# Side-chain swaps in a minibinder for an archaeal cytoskeletal protein

The target is a polymer-forming cytoskeletal protein from the archaeal family Methanomicrobiaceae, or possibly one domain of it. The binding site spans strands and loops toward its N-terminus, along with part of its C-terminal tail.

Target sequence: MKVFRDGNTFIAPAGSYFEGNVKINGDFVVPPLTHFWGVLDVAGNLELGPRSSVKSRVLCRNAVIGPHTEINGPLRASGDVTICDSAKIKTIEAAGDVILRPGVETGDVKSEGTIYVYGKVKSGKLFGRQVKVLRDPIQNPNPVSEDPRVPLRKDRSSSL

Starting binder, 75 residues: NPGYDDLSEEERAELRRKAERLARNLPRPVREVYENSFPSFRKWLIGILAEVGGDIEEAKRRLVEEFDELQRAAQ

The two are predicted to dock like this:
Amino acid sequence: MKVFRDGNTFIAPAGSYFEGNVKINGDFVVPPLTHFWGVLDVAGNLELGPRSSVKSRVLCRNAVIGPHTEINGPLRASGDVTICDSAKIKTIEAAGDVILRPGVETGDVKSEGTIYVYGKVKSGKLFGRQVKVLRDPIQNPNPVSEDPRVPLRKDRSSSL
Amino acid sequence: NPGYDDLSEEERAELRRKAERLARNLPRPVREVYENSFPSFRKWLIGILAEVGGDIEEAKRRLVEEFDELQRAAQ
């Protein structure tokens, strides 16, 4: 199975599954419905597409973890982490901020920055410099604040 | 098939143009679901187009099939 390369960004083929450990020496974009049975070790930024899964731990710099994904091991990021709607993560450690979107289920979350919790989230203990609990922007048409790292969803038919 | 980095700048620019054309030609519901849930959607389209040799109609067909699978997984 071949991984496409666009400069410093590697892109997995659609519908892939990886039985062994995967190490990427750059940024990694994972399309929807991609499954990893081993460790996913990304030197740069990771984008895990919707409904993808990792059975073991994930290492990366910044992470955007797509909706309805499942990571059955620890997620350890040296930067910021965004966990999109209804993703399931065993535990989260981030050197930067952590954003938990509605429906996320996780164990303990440790951040050296701010943990943002949007809407209903199931979590273990939250350890951060600050924890901010916010309403789901999609369910509240007049959001109080906007973080450019958290896109607003305006169309329920686009939920994955 | 050669990787994206093995292509000339002209070939890469053509794939980027085709990816934008492909995105605009997708049914609006399909395009919006991907755009709202997958930030690197357009980079992914470039990869698909490279795999199919720039064939926009084949790429579109694959994307619609993948969308159908994604929708079933949402049920």

At the start, the binder's short strand lies beside the target's Arg5 and Asp6. A binder loop meets the target's Val29 to Pro32 and Glu47, while the binder's helices reach target residues including Ala14, Leu33, Arg51 and Leu160.

All structures and effects here come from computational prediction, and real binding may differ. Each variant carries one swap in the binder and is compared with the reference, the best design up to that point.

## 1. E69Q

The binder's Glu69, in helix 4, rests against the target's Leu33. Briefly, what is E69Q predicted to do to binding?

Very little, so the starting design remains the reference. The binder shifts, and Gln69 only grazes Leu33. Neither the charge nor this particular contact seems to count for much.

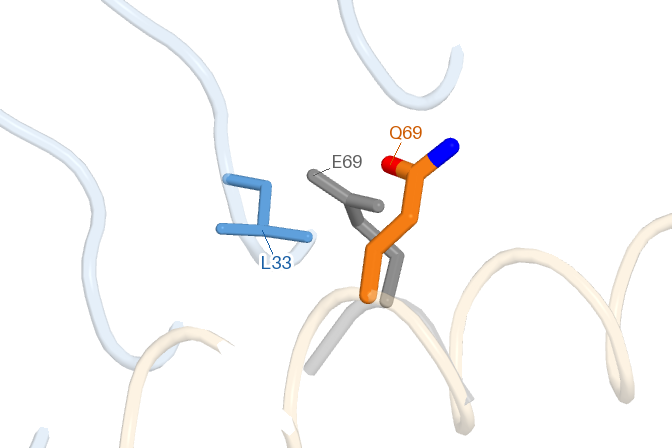
E69Q beside the target's Leu33, with the old side chain in gray, the new one in orange and target residues in blue. Throughout, dashed lines are the polar contacts of just the one model drawn; the description keeps to bonds found in a majority of the models.

## 2. E66M

Glu66, also in the binder's helix 4, only skims the target's Gly15, Pro32 and Leu33. Does E66M leave predicted binding unchanged?

No, it rises sharply, and this variant becomes the reference. Met66 packs against the target's Ala14 and Pro32. As the binder repositions, its Tyr4 gains backbone hydrogen bonding with the target's Arg5, and its Ser37 and Ala73 reach the target's Pro67 and Arg51, respectively. A nonpolar side chain probably suits this greasy patch better than a carboxylate, which is costly to remove from water.

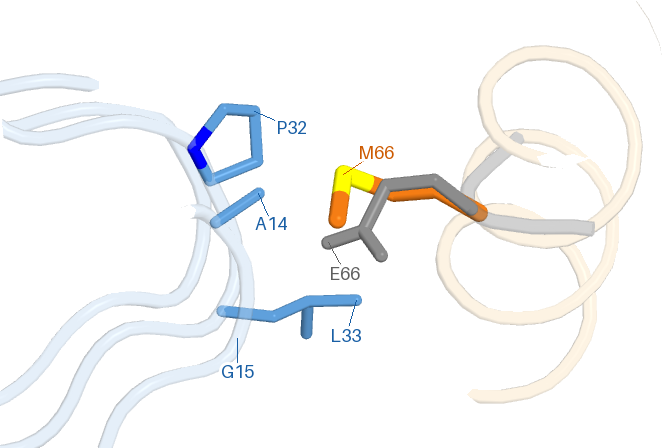
E66M with the target's Ala14, Gly15, Pro32 and Leu33, the old binder overlaid on the new pose.

## 3. S40Y

The binder's loop residue Ser40 touches the target's Val29 and hydrogen bonds to its Glu47 through both side chain and backbone. Can S40Y be regarded as beneficial for predicted engagement of the target?

No, it is highly detrimental, and the swap is dropped. Tyr40 packs on Val29 and Glu47 and keeps the backbone bond, but the side-chain bond disappears. The binder moves, and although its Arg16 gains a salt bridge to the target's Asp6, its strand loses hydrogen bonds to the target's Arg5 and Gly7. The ring is probably too bulky to place its hydroxyl where serine does.

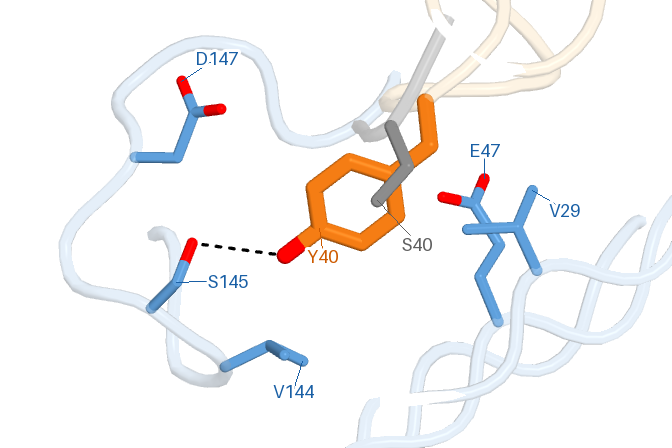
S40Y with the target's Val29, Glu47, Val144, Ser145 and Asp147.

## 4. F38Y

In the same binder loop, Phe38 nestles among the target's Val29, Val30, Pro31, Pro32, Glu47, Gly49 and Pro50. Might the F38Y variant be expected to bind more poorly?

Yes, poorer binding is expected, and the reference stands. Tyr38 hydrogen bonds to the backbone of Val30 but no longer packs on either valine. The pose changes, giving the binder's N-terminus new contacts while its strand loses hydrogen bonds to the target's Arg5 and Gly7. Accommodating a hydroxyl in this largely nonpolar pocket may push the binder out of position.

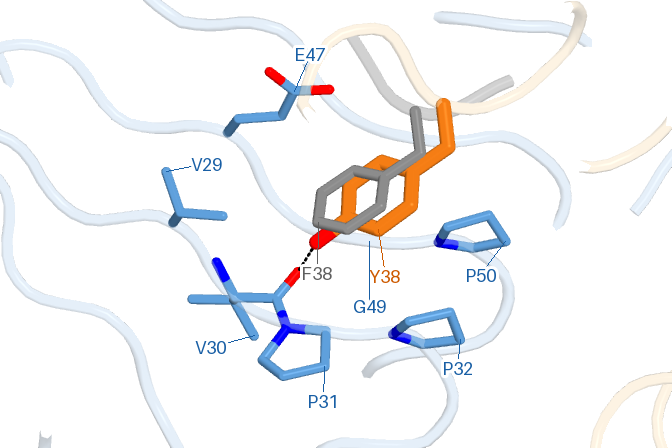
F38Y among the target's Val29 to Pro32, Glu47, Gly49 and Pro50.

## 5. E35T

Glu35, in the binder's helix 2, has no lasting contact with the target. Is predicted binding impaired by E35T?

No, it is preserved, and the reference is unchanged. Thr35 also stays clear of the target, which likely explains the tolerance. Elsewhere, the binder's Glu51 picks up the target's Pro13, while its Ser37 leaves the target's Pro67.

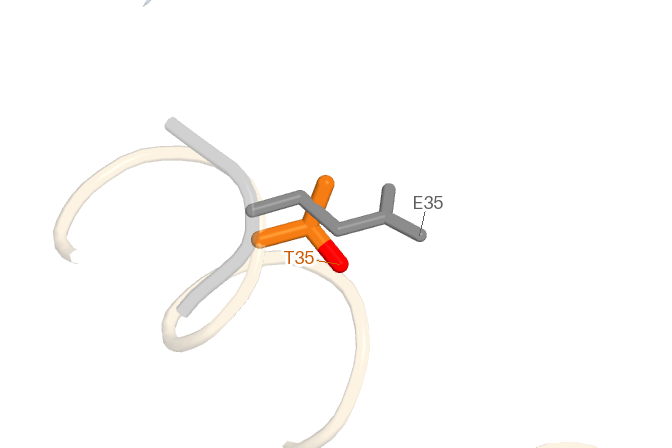
E35T, with no target residue near enough to draw.

## 6. P39R

The binder's loop residue Pro39 leans on the target's Glu47. In short, how does P39R affect predicted binding?

It improves it greatly, and this variant is the new reference. The binder resettles, with Arg39 packing on the target's Val64 and hydrogen bonding through its backbone to Glu47. Proline has no backbone NH to donate, so replacing it plausibly lets the loop grip the carboxylate better. No salt bridge appears, so the gain cannot simply be credited to arginine's charge.

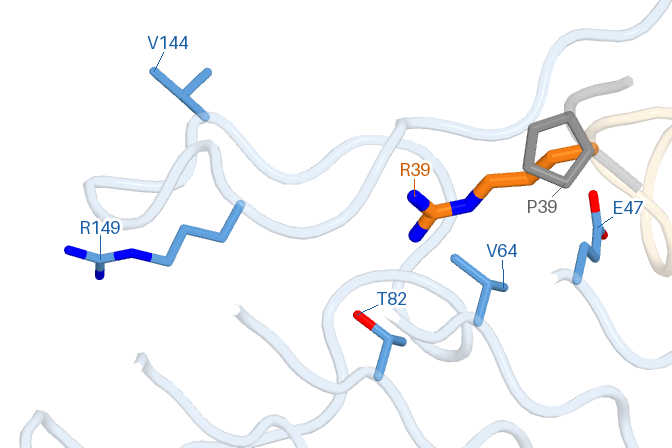
P39R with the target's Glu47, Val64, Thr82, Val144 and Arg149.

## 7. M66V

The binder's Met66 lies against the target's Ala14 and Pro32. Does M66V leave predicted binding unchanged?

Yes, essentially, and methionine stays. The shorter Val66 keeps Pro32 but loses Ala14. Taken with E66M, this suggests that nonpolar character near Pro32 matters more than methionine's reach.

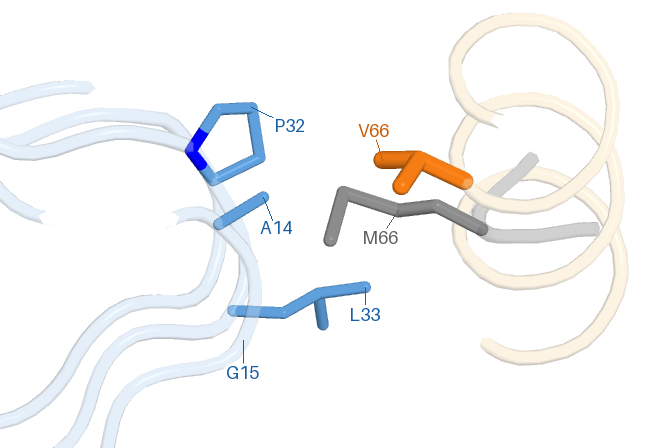
M66V with the target's Ala14, Gly15, Pro32 and Leu33.

## 8. R28H

Arg28, in the binder's helix 2, has no regular partner on the target. Would R28H count as beneficial for modelled engagement?

No, it is inconsequential and is not kept. His28 finds no partner either, so there is apparently little at stake in this side chain's length or charge.

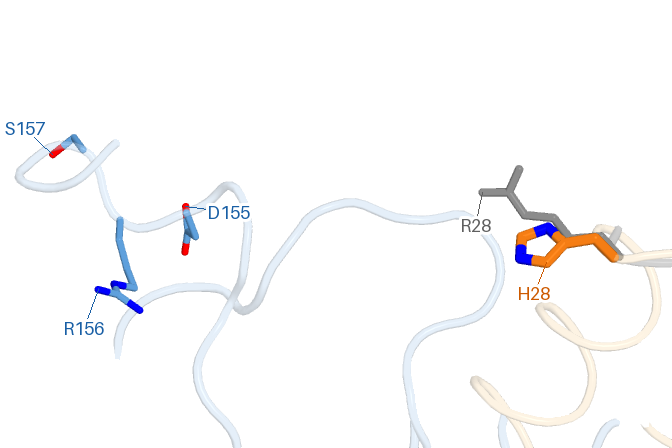
R28H near the target's Asp155, Arg156 and Ser157.

## 9. D5N

In the current reference, the binder's strand residue Asp5 forms a salt bridge with the target's Lys2 and backbone hydrogen bonds with its Val3 and Arg5. Might the D5N variant be expected to bind more poorly?

No, predicted binding is similar, and the reference holds. Asn5 gives up the salt bridge but retains the backbone pairing. The charge pair seems to add little, as is common where water competes for both partners.

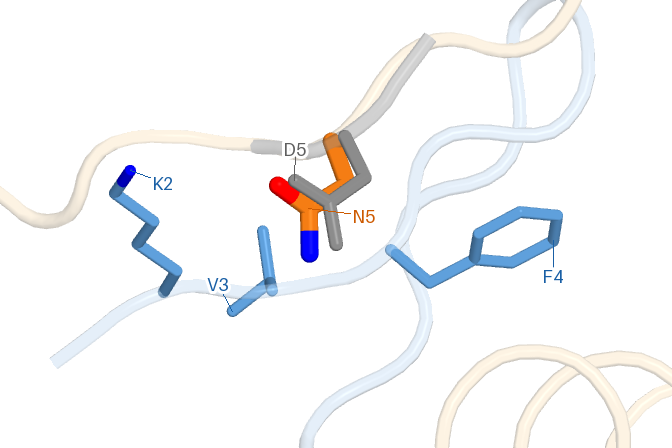
D5N beside the target's Lys2, Val3 and Phe4.

## 10. R31M

Arg31, in the binder's helix 2, makes no persistent contact with the target. Does R31M impair computed binding?

No, it stays about level, and the swap is set aside. Met31 does not engage the target either. A nonpolar side chain presumably offers little without a surface to pack against.

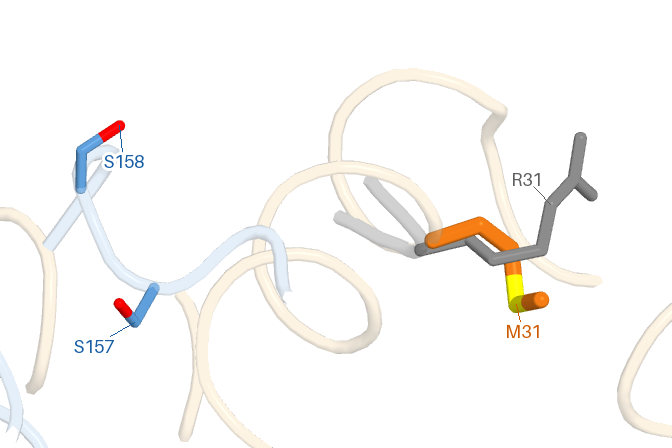
R31M near the target's Ser157 and Ser158.

## 11. D6L

The binder's strand residue Asp6 just brushes the target's Arg5. Briefly, what is the forecast for binding with D6L?

No appreciable effect, so aspartate remains. Leu6 packs against Arg5, whose side chain has a nonpolar stem. That modest gain may be offset by losing a negative charge near the arginine.

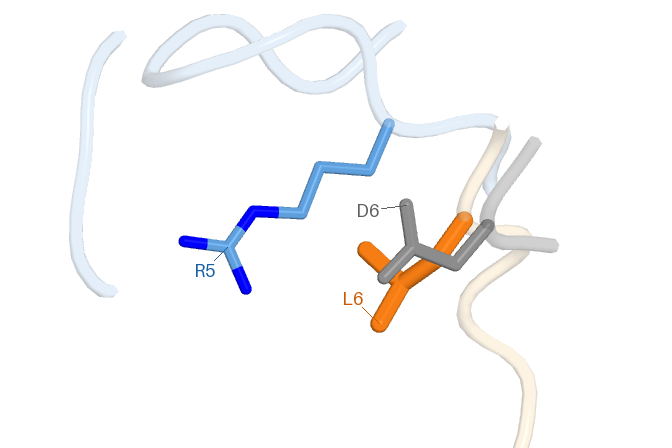
D6L beside the target's Arg5.

## 12. R16Y

Arg16, in the binder's helix 1, holds no steady contact with the target in this reference. Does R16Y leave expected binding unchanged?

Yes, near enough, and the reference is retained. Tyr16 packs on the target's Asp6 and hydrogen bonds to it. The new bond may merely replace one that the aspartate would make with water.

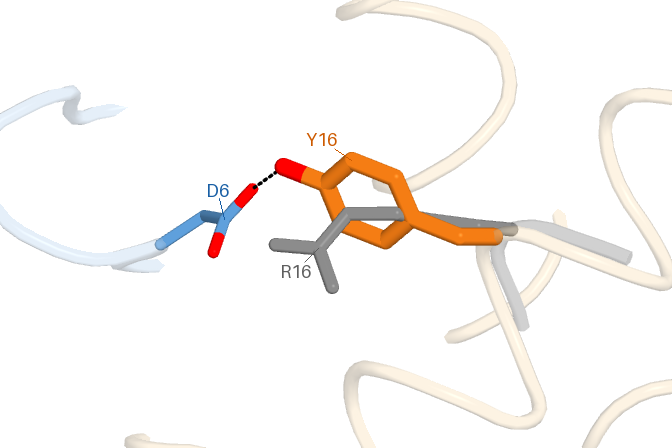
R16Y beside the target's Asp6.

## 13. D5Q

The binder's Asp5 pairs its charge with the target's Lys2 and its backbone with the target's Val3 and Arg5. Can D5Q be regarded as beneficial for predicted engagement?

No, it makes little difference and is not adopted. Like asparagine, Gln5 keeps the backbone bonds and loses the salt bridge. The longer amide finds nothing new, again suggesting that the charge is dispensable.

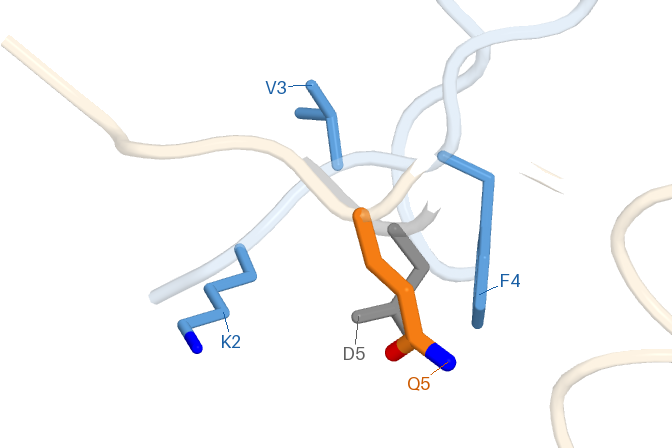
D5Q beside the target's Lys2, Val3 and Phe4.

## 14. F38L

The binder's Phe38 fills the pocket lined by the target's Val29 to Pro32, Glu47, Gly49 and Pro50. Should the F38L variant be expected to bind more poorly?

No, binding should be similar, and phenylalanine stays. Leu38 retains steady packing only on Glu47, so the contacts do not explain the tolerance. Set beside F38Y, the result hints that the pocket accepts a smaller nonpolar group more readily than an added hydroxyl.

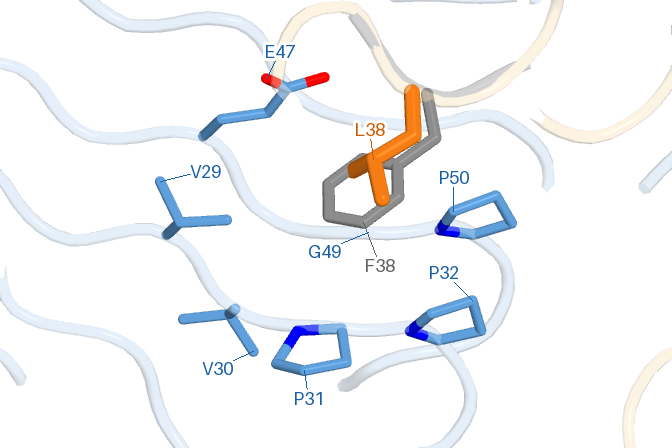
F38L among the target's Val29 to Pro32, Glu47, Gly49 and Pro50.

## 15. D5I

The binder's Asp5 still bridges to the target's Lys2 and pairs with the backbone of its Val3 and Arg5. Is predicted binding impaired by D5I?

Not at all: it is enhanced, and this variant takes over as the reference. Ile5 keeps the backbone bonds and packs on the target's Lys2 and Phe4, while the binder's Asp6 settles against the target's Arg5. Asparagine and glutamine remove the charge without benefit, so the gain probably comes from nonpolar packing, perhaps helped by isoleucine's preference for strands.

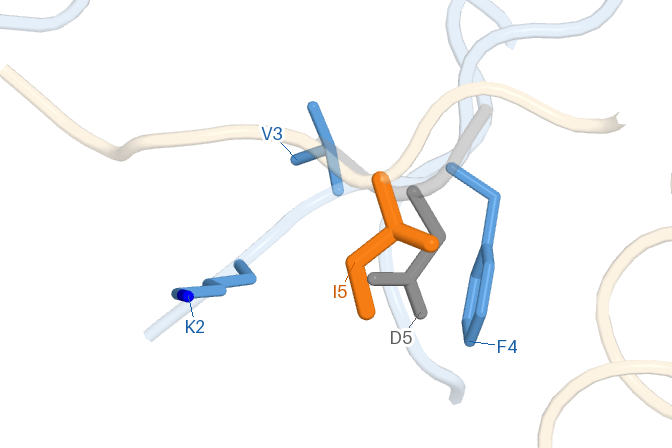
D5I beside the target's Lys2, Val3 and Phe4.

## 16. L70V

Leu70, in the binder's helix 4, contacts the target's Pro32, Leu33, Arg51 and Leu160. Put briefly, what does L70V do to modelled binding?

It weakens it, so leucine is kept. Val70 touches the target's Pro32 and Pro50 but loses Leu33, Arg51 and Leu160. The binder's Leu7 also loses its backbone bond to the target's Arg5. Valine is probably too short to span this patch, and it is less comfortable in a helix.

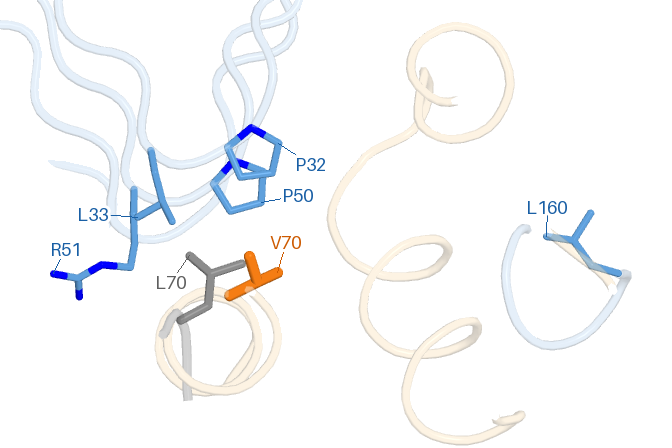
L70V with the target's Pro32, Leu33, Pro50, Arg51 and Leu160.

## 17. Y34F

Tyr34, in the binder's helix 2, makes only glancing contact with the target's Pro32. Does Y34F leave predicted binding unchanged?

No, it goes down, and the reference stands. Phe34 packs on Pro32, and the binder's Leu7 and Ile46 reach the target's Phe4. However, the binder's Asp6 and Leu7 let go of the target's Arg5, and its Ser37 leaves the target's Leu160. The local contacts do not explain the decline, though the hydroxyl may help hold the binder's shape.

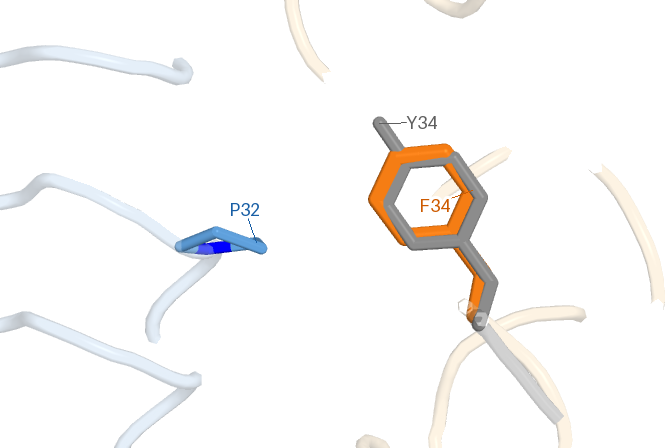
Y34F beside the target's Pro32.

## 18. E32P

Glu32, in the binder's helix 2, forms a salt bridge with Arg156 in the target's tail. Can E32P be considered beneficial for predicted engagement?

No, it is strongly detrimental and is discarded. The binder's Pro32 has no stable contact with the target. Proline both removes the charge pair and tends to disrupt a helix; either could contribute, and this swap cannot separate them.

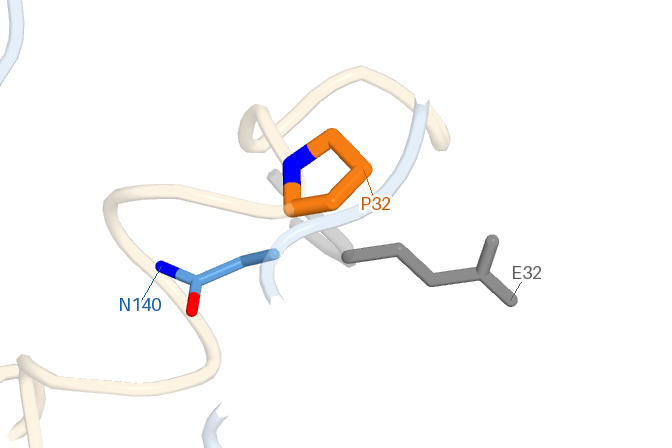
E32P with the target's Asn140, the old binder overlaid on the new pose.

## 19. L7W

The binder's Leu7, in the loop just past its strand, shares a backbone hydrogen bond with the target's Arg5. Might the L7W variant be expected to bind more poorly?

Yes, weaker binding is expected, and leucine remains. Trp7 loses that bond and packs on the target's Phe4, as does the binder's Ile46. Meanwhile, the binder's Ile5 and Glu51 come off Phe4, and its Asp6 comes off Arg5. The large ring seems to displace existing contacts and loosen the strand pairing.

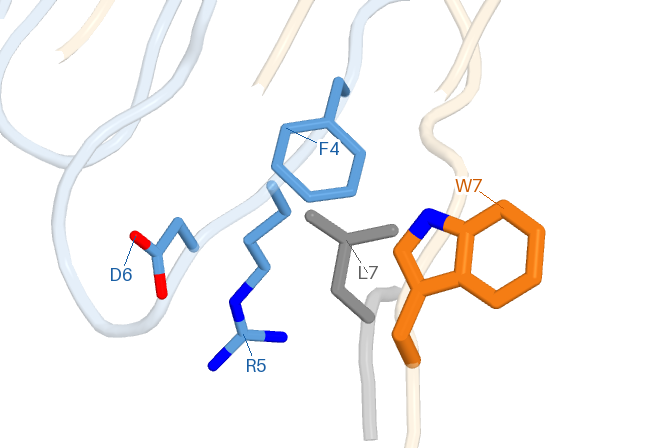
L7W with the target's Phe4, Arg5 and Asp6.

## The final design

The best design overall is E66M+P39R+D5I. It is predicted to bind far better than the starting design, and its interface is modelled with confidence.

Final sequence: NPGYIDLSEEERAELRRKAERLARNLPRPVREVYENSFRSFRKWLIGILAEVGGDIEEAKRRLVEMFDELQRAAQ

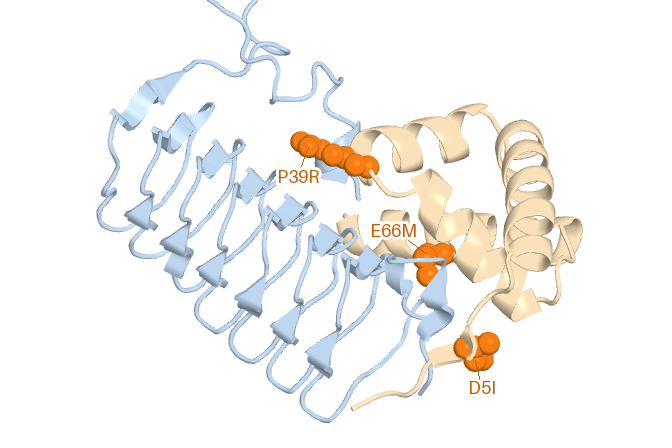
The whole final complex, with the target in pale blue, the binder in pale orange and the side chains that differ from the start as orange spheres.

## What this target wants from a binder

Along the target's N-terminal strand, the predictions favor backbone pairing with Val3 and Arg5, supported by isoleucine at binder position 5 packing on the target's Lys2 and Phe4. Polar residues there do less well, and tryptophan at binder position 7 is best avoided.

In the binder's central loop, they favor phenylalanine or leucine over tyrosine at 38, arginine over proline at 39, and the small serine over tyrosine at 40. Positions 39 and 40 both hydrogen bond to the target's Glu47.

Around the target's Pro32 and Leu33, they favor nonpolar side chains from helix 4: methionine or valine at 66, and leucine rather than valine at 70. The binder's Trp44 also packs on the target's Pro32, though no variant tests it.

In helix 2, the predictions favor keeping Tyr34 and Glu32, the partner of the target's Arg156, and avoiding proline at 32. The swaps tried at binder positions 6, 16, 28, 31, 35 and 69 make little computed difference. A new contact is therefore not enough by itself: the favored swaps add packing or hydrogen bonding while leaving the rest of the interface well seated.